The target was a DUF3224 domain-containing protein from Pseudoalteromonas.

Target sequence: MSKFTIESWQENDVMKGKNTQASLRSAVIKKHYVGVLQGTSVTHYSLYYLPNGSATFTGIEVFTGQYQASEGSISLLHEGLFEHGEAKGALTVIEGSGTEQLKTISGTAHFCAGEQKEHELHTHFSL

Starting minibinder: QLSPEAQELIRLYQRLRKQTGSQEEQIRMMRRLARLIRRLAAELGEEEDFAEVDNIDFSRFTIQAHLLIYFLAREIIERLEARAAQ

Nothing here was measured experimentally; all structures and binding effects are computational predictions.

Trial 1 made Q19N/G21A/F61W/L67K in the binder. In its loops, Q19 hydrogen-bonded to target N52, H84 and G85, G21 grazed target P51 and N52, and F61 lay against target Y49, G53 and F82. L67 in helix 4 covered target F82, A113 and G114. The combination was predicted to be strongly deleterious. No reliable binding pose emerged, so contacts could not explain the result, although placing lysine on a hydrophobic patch may have contributed.

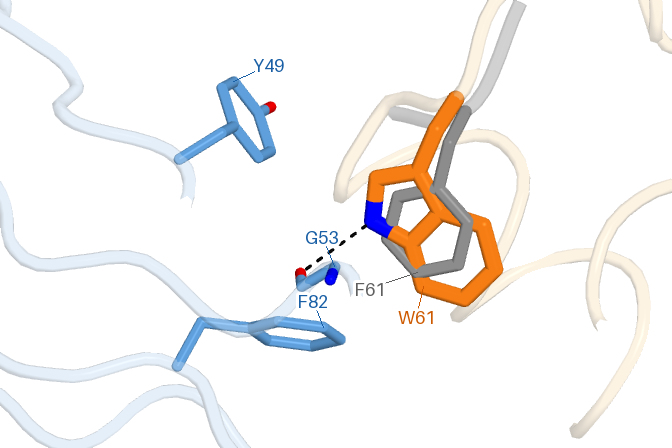
Binder F61W beside target Y49, G53 and F82, with the old side chain gray, the new one orange and target residues blue. These views use one predicted model apiece and draw its polar contacts as dashes; the description keeps to bonds found in a majority of the models.

Trial 2 tested Y13K/S22T. Y13 in helix 1 hydrogen-bonded to target E115, while loop residue S22 brushed target P51. The pair was predicted to be beneficial and entered the parent sequence. K13 formed a salt bridge with target E115 as binder R17 lost its own, and T22 remained peripheral. The new charge pair was the likelier contributor, though this trial did not separate the mutations.

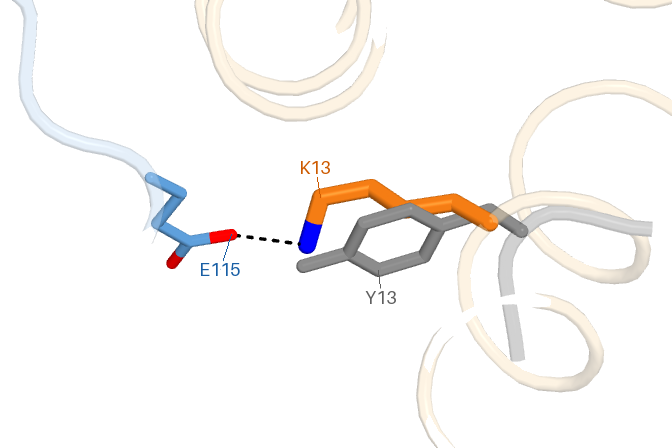
Binder Y13K beside target E115.

Trial 3 combined K18Q/Q19V/T22Y/H66Y. K18 and T22 made only glancing contacts, Q19 bonded to the backbone of target N52, H84 and G85, and H66 in helix 4 rested on target F82. This set was predicted to be strongly deleterious. Y66 still reached target F82 and Y22 stayed marginal, but neither Q18 nor V19 held a steady contact. Valine's side chain cannot hydrogen-bond, so losing the glutamine network was a plausible cause.

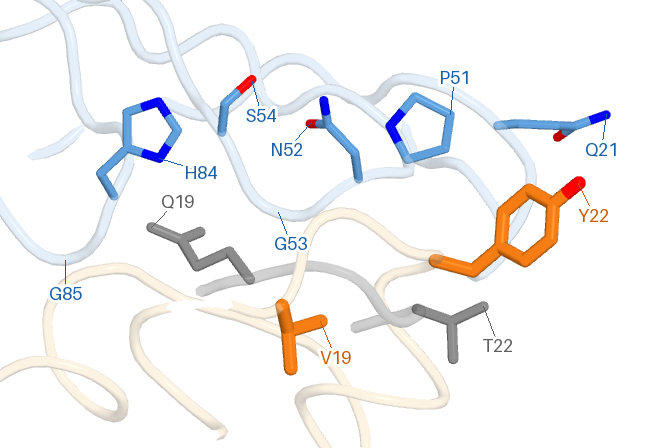
Binder Q19V/T22Y near target P51, N52, H84 and G85.

Trial 4 isolated T22Y, where threonine had skimmed target Q21 and P51. It was predicted to be deleterious. Y22 settled against target P51, but binder Q19 lost its packing with target F82 and its bond to target G85. The bulky ring may have gained its contact by displacing the rest of the loop.

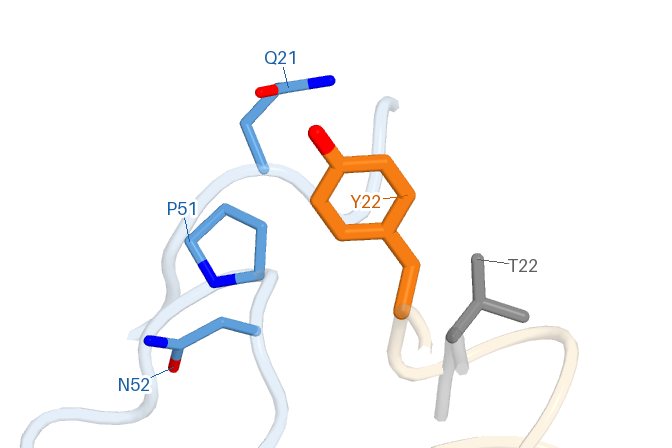
Binder T22Y with target Q21, P51 and N52.

Trial 5 introduced R17E/E24Q/I63T/F71V. R17 grazed target H84 through E86, and the E24 backbone bonded to target Q21. In helix 4, I63 sat among target W9, Y49 and F82, and F71 spanned target E115 through K117. The mutations were predicted to be strongly deleterious. E17 and Q24 made only faint contacts, T63 traded packing on target Y49 for a hydrogen bond, and V71 no longer reached target Q116. Reduced hydrophobic coverage and an added acid near target E86 were both possible costs.

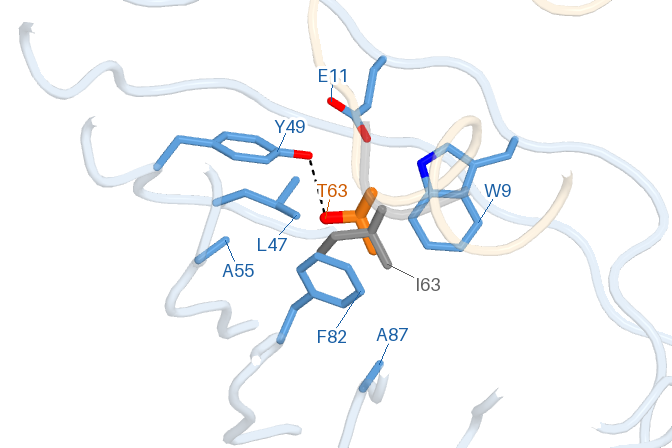
Binder I63T among target W9, Y49 and F82.

Trial 6 made H66M alone, replacing a histidine that leaned on target F82. This was predicted to be beneficial and was carried forward. M66 kept the same partner, while binder L67 lost contact with target A113. Since no contact was added, the likely advantage was a flexible, nonpolar side chain better matched to the phenyl ring.

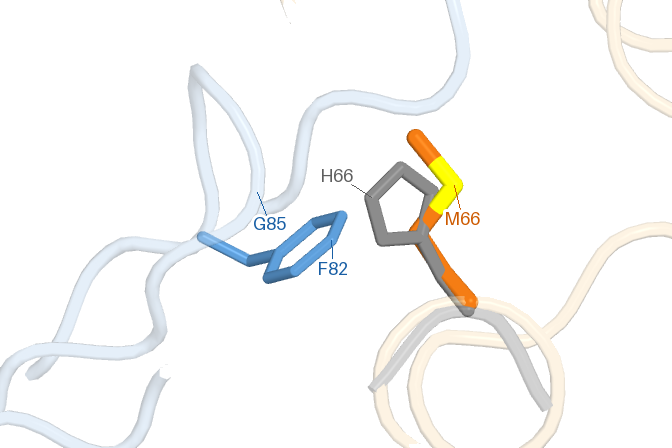
Binder H66M beside target F82 and G85.

Trial 7 paired Q23S/F71P. Q23 in helix 2 bonded to the backbone of target L50 and P51 and packed against target P51 and G53; F71 covered target E115 through K117. The pair was predicted to be strongly deleterious. S23 retained only the bond between its backbone and that of target P51, presumably being too short for the rest. P71 kept its neighbors, but proline lacks a backbone NH and may have strained helix 4.

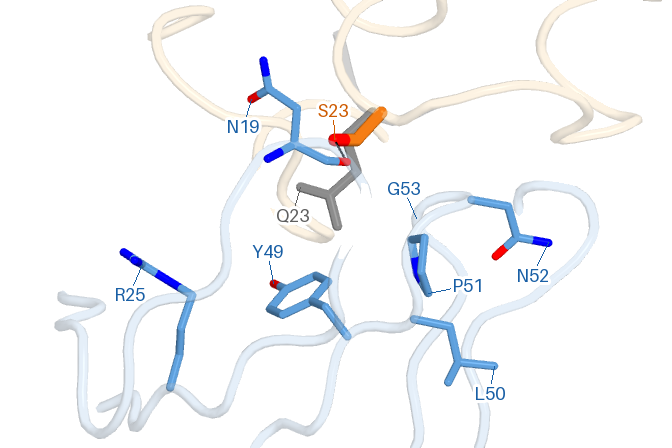
Binder Q23S near target L50, P51 and G53.

Trial 8 tested R17K/Q19M/Q26R/F71W. In the parent sequence, R17 now touched target H84 and paired with target E115. Q19 held its backbone network, Q26 bonded to target N52, and F71 lay along target E115 through K117. The result was predicted to be strongly deleterious. K17 and W71 kept their partners, and R26 added a bond to target P51, but M19 offered only packing. Binder Q23 also lost its bonds to target L50 and P51, suggesting that the new contacts could not repay the lost polar ones.

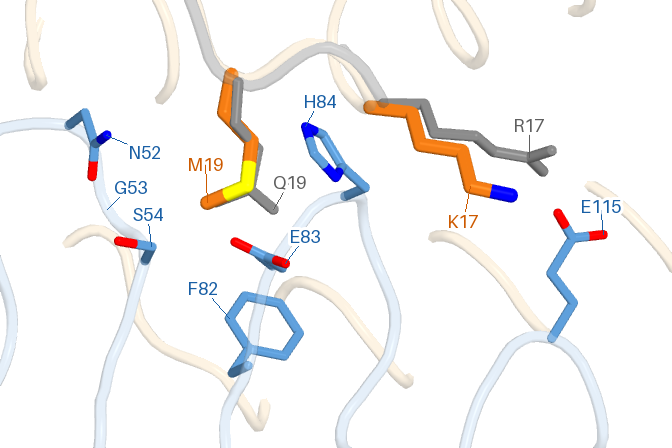
Binder Q19M/R17K with target N52, F82, H84 and E115.

Trial 9 made K13A at the lysine that paired with target E115. The mutation was predicted to be deleterious. A13 had no lasting contact with the target and nothing else shifted, which was good evidence that the salt bridge mattered.

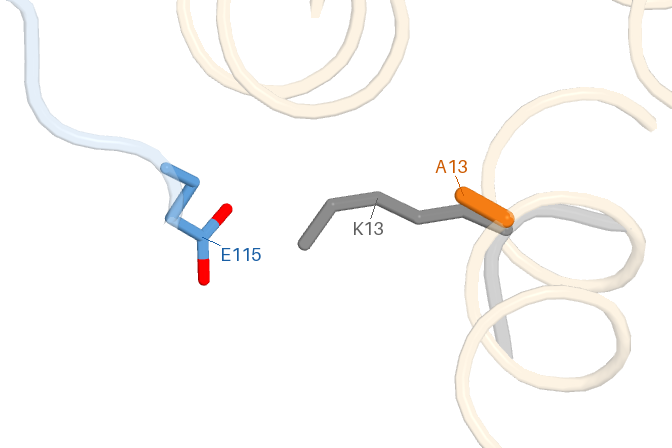
Binder K13A beside target E115.

Trial 10 combined R17Y/Q19H/G21Y/F61W. R17 paired with target E115, Q19 bonded to target N52, H84 and G85, G21 was peripheral, and F61 packed against target Y49, G53 and F82. Together these were predicted to be strongly deleterious. Y17 and Y21 barely engaged, H19 merely rested on target H84, and W61 lost both target F82 and a backbone bond to target R25. The new rings apparently fitted poorly where precise polar contacts had been.

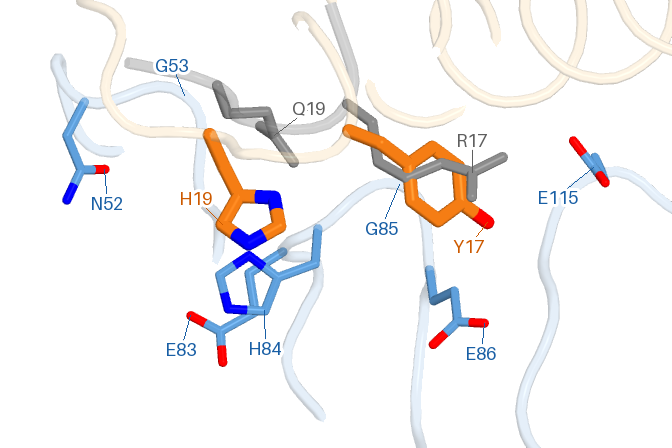
Binder Q19H/R17Y near target N52, H84, G85 and E115.

Trial 11 introduced R17L/R74I. Both arginines met target E115, R17 through a salt bridge and R74, in helix 4, through packing. The change was predicted to be strongly deleterious. I74 still touched target E115, but L17 only brushed target H84 and G85, and binder R60 and F61 each lost a hydrogen bond. Removing two positive charges beside an acidic residue probably hurt.

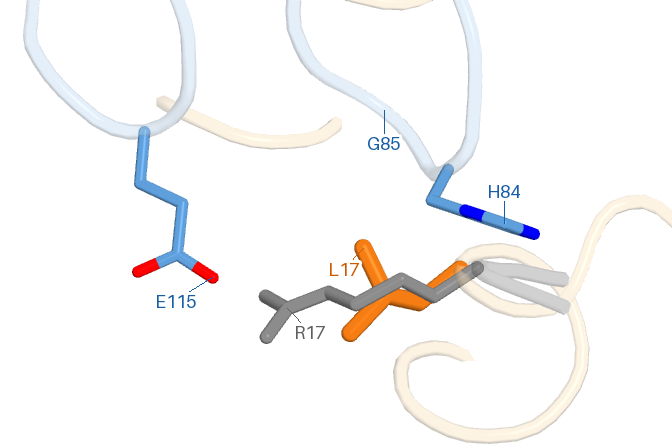
Binder R17L with target H84, G85 and E115.

Trial 12 tested I63Y/Y70S. I63 occupied the patch formed by target W9, Y49 and F82, while Y70 touched target G85 and E115. This pair was predicted to be deleterious. Y63 left target W9 and bonded to the backbone of target E83 through G85, and S70 kept only target E115. Binder F61 and M66 both lost target F82, suggesting that the tyrosine crowded its neighbors off that ring.

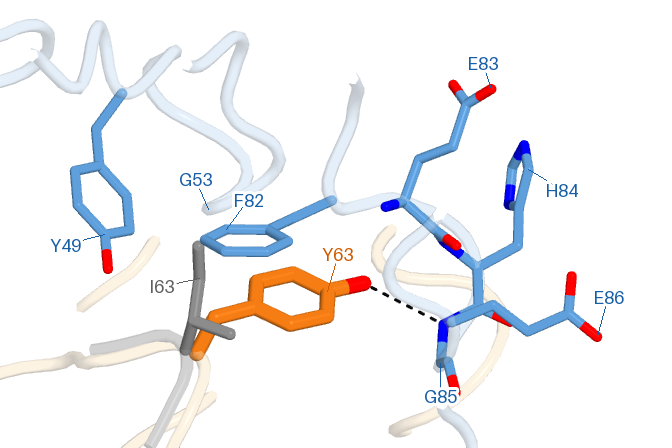
Binder I63Y among target Y49, F82, E83, H84 and G85.

Trial 13 made R60E/F71A. Loop residue R60 formed a salt bridge with target D13 and bonded to the backbone of target E11; F71 covered target E115 through K117. The mutations were predicted to be deleterious. E60 found target K16 but faced the like charge of target D13, and A71 scarcely reached the surface. Repulsion, lost packing or both could have been responsible.

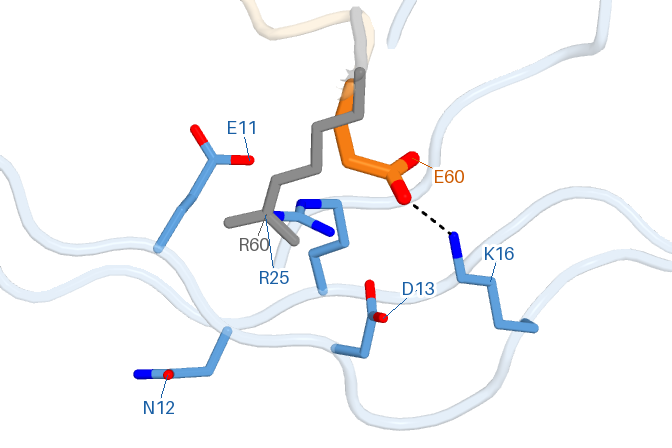
Binder R60E near target E11, D13, K16 and R25.

Trial 14 combined K13Q/R17K/Q19L/T62S. K13 and R17 paired with target E115, Q19 bonded to target N52, H84 and G85, and T62 rested on target E11. The set was predicted to be strongly deleterious. K17 preserved its salt bridge, but Q13 made only a hydrogen bond, and L19 and S62 were left with glancing contacts. Several losses probably added up.

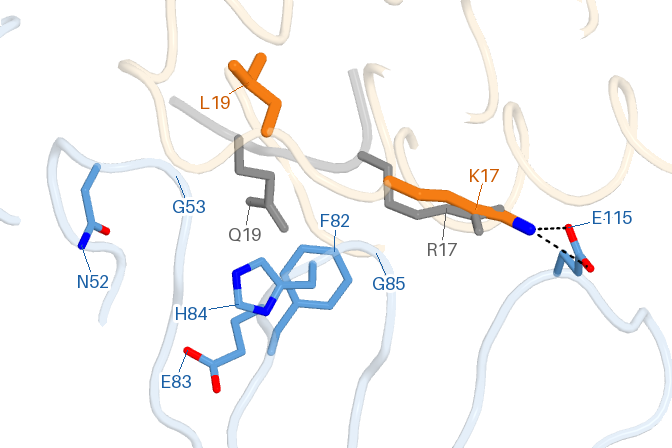
Binder Q19L/R17K with target N52, H84, G85 and E115.

Trial 15 introduced R17K/Q64G/Y70S/F71Y. R17 contacted target H84 and E115, Q64 leaned on target W9, Y70 touched target G85 and E115, and F71 spanned target E115 through K117. The combination was predicted to be beneficial and became the parent sequence. K17 and G64 made little contact, S70 retained target E115, and Y71 preserved the ring's footprint. Binder Q23 gained a bond to target R25, while binder L67 exchanged target F82 for A113. A subtle repositioning may have helped, but the contacts gave no clear explanation, and no single mutation could be credited.

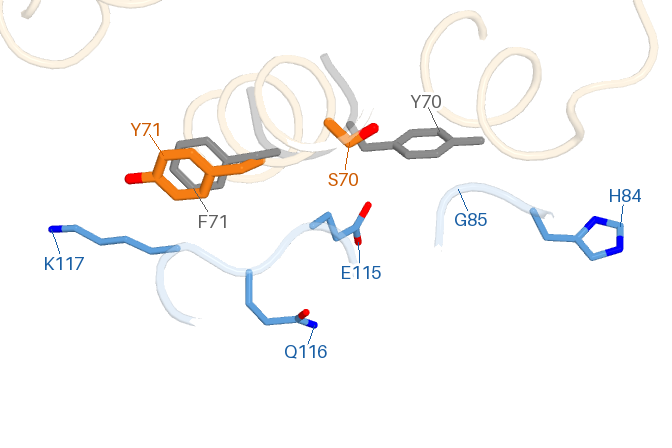
Binder F71Y/Y70S beside target G85, E115, Q116 and K117.

Trial 16 tested L33M at a helix 2 position with no persistent target contact. It was predicted to be neutral and was not kept. M33 also stayed clear of the target, consistent with a conservative swap outside the interface.

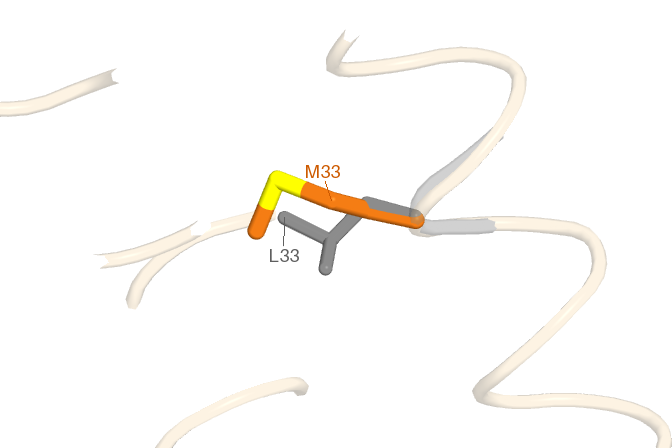
Binder L33M, with no target residue near enough to draw.

Trial 17 made K17R/Q19N/R60E/G64E. K17 and G64 touched the target only lightly, Q19 bonded to target N52, H84 and G85, and R60 paired with target D13. This set was predicted to be deleterious. R17 gained salt bridges to target E86 and E115, and E64 packed against target W9. However, the shorter binder N19 bonded only to target H84, and E60 sat near the negative charge of target D13. Those costs apparently outweighed the gains.

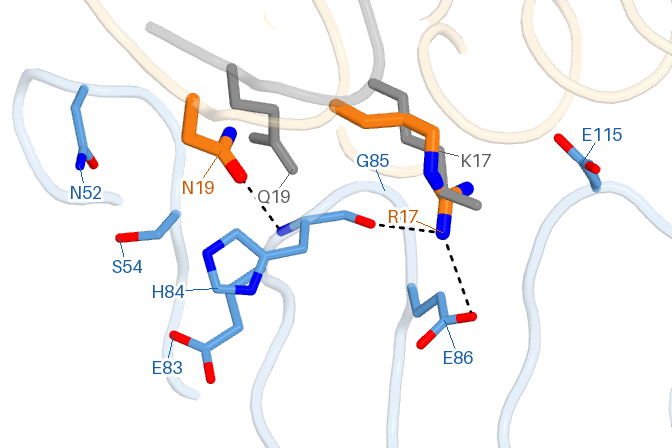
Binder Q19N/K17R near target N52, H84, E86 and E115.

The best design came from trial 15 and carried Y13K/R17K/S22T/Q64G/H66M/Y70S/F71Y. Together these mutations were predicted to be strongly beneficial relative to the start, with a confidently modelled interface.

Final sequence: QLSPEAQELIRLKQRLKKQTGTQEEQIRMMRRLARLIRRLAAELGEEEDFAEVDNIDFSRFTIGAMLLISYLAREIIERLEARAAQ

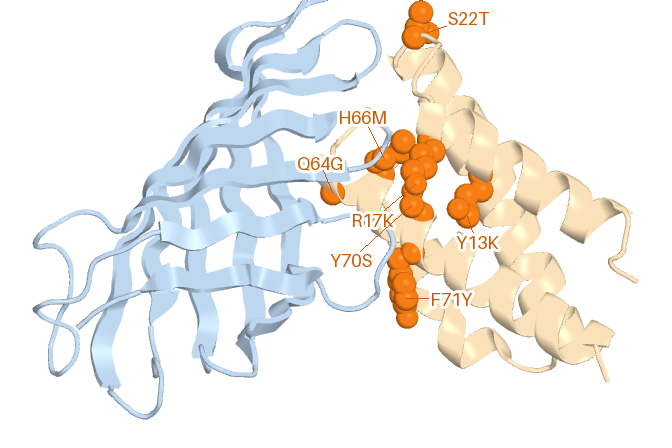
The final complex, with the target pale blue, the binder pale orange and side chains that differ from the start shown as orange spheres.

Overall, the predictions favored nonpolar packing over target W9, Y49 and F82, supplied by binder F61, I63 and M66, with L67 alongside. Next to that patch, they favored glutamines at binder positions 19, 23 and 26 that hydrogen-bonded to the target backbone. Every variant replacing Q19 fared worse, although each carried other mutations too. Positive charge suited binder K13 and R74 opposite target E115, and binder R60 opposite target D13. An aromatic ring at binder position 71 covered target E115 through K117, while positions 64 and 70 accepted small residues in that setting.

The predictions argued against bulk at binder position 22 and against removing the charge at 13. With less certainty, because the mutations came in groups, they also disfavored an acid at 60, threonine or tyrosine at 63, tryptophan at 61, small residues or proline at 71, and any new contact gained at the expense of the glutamine hydrogen bonds.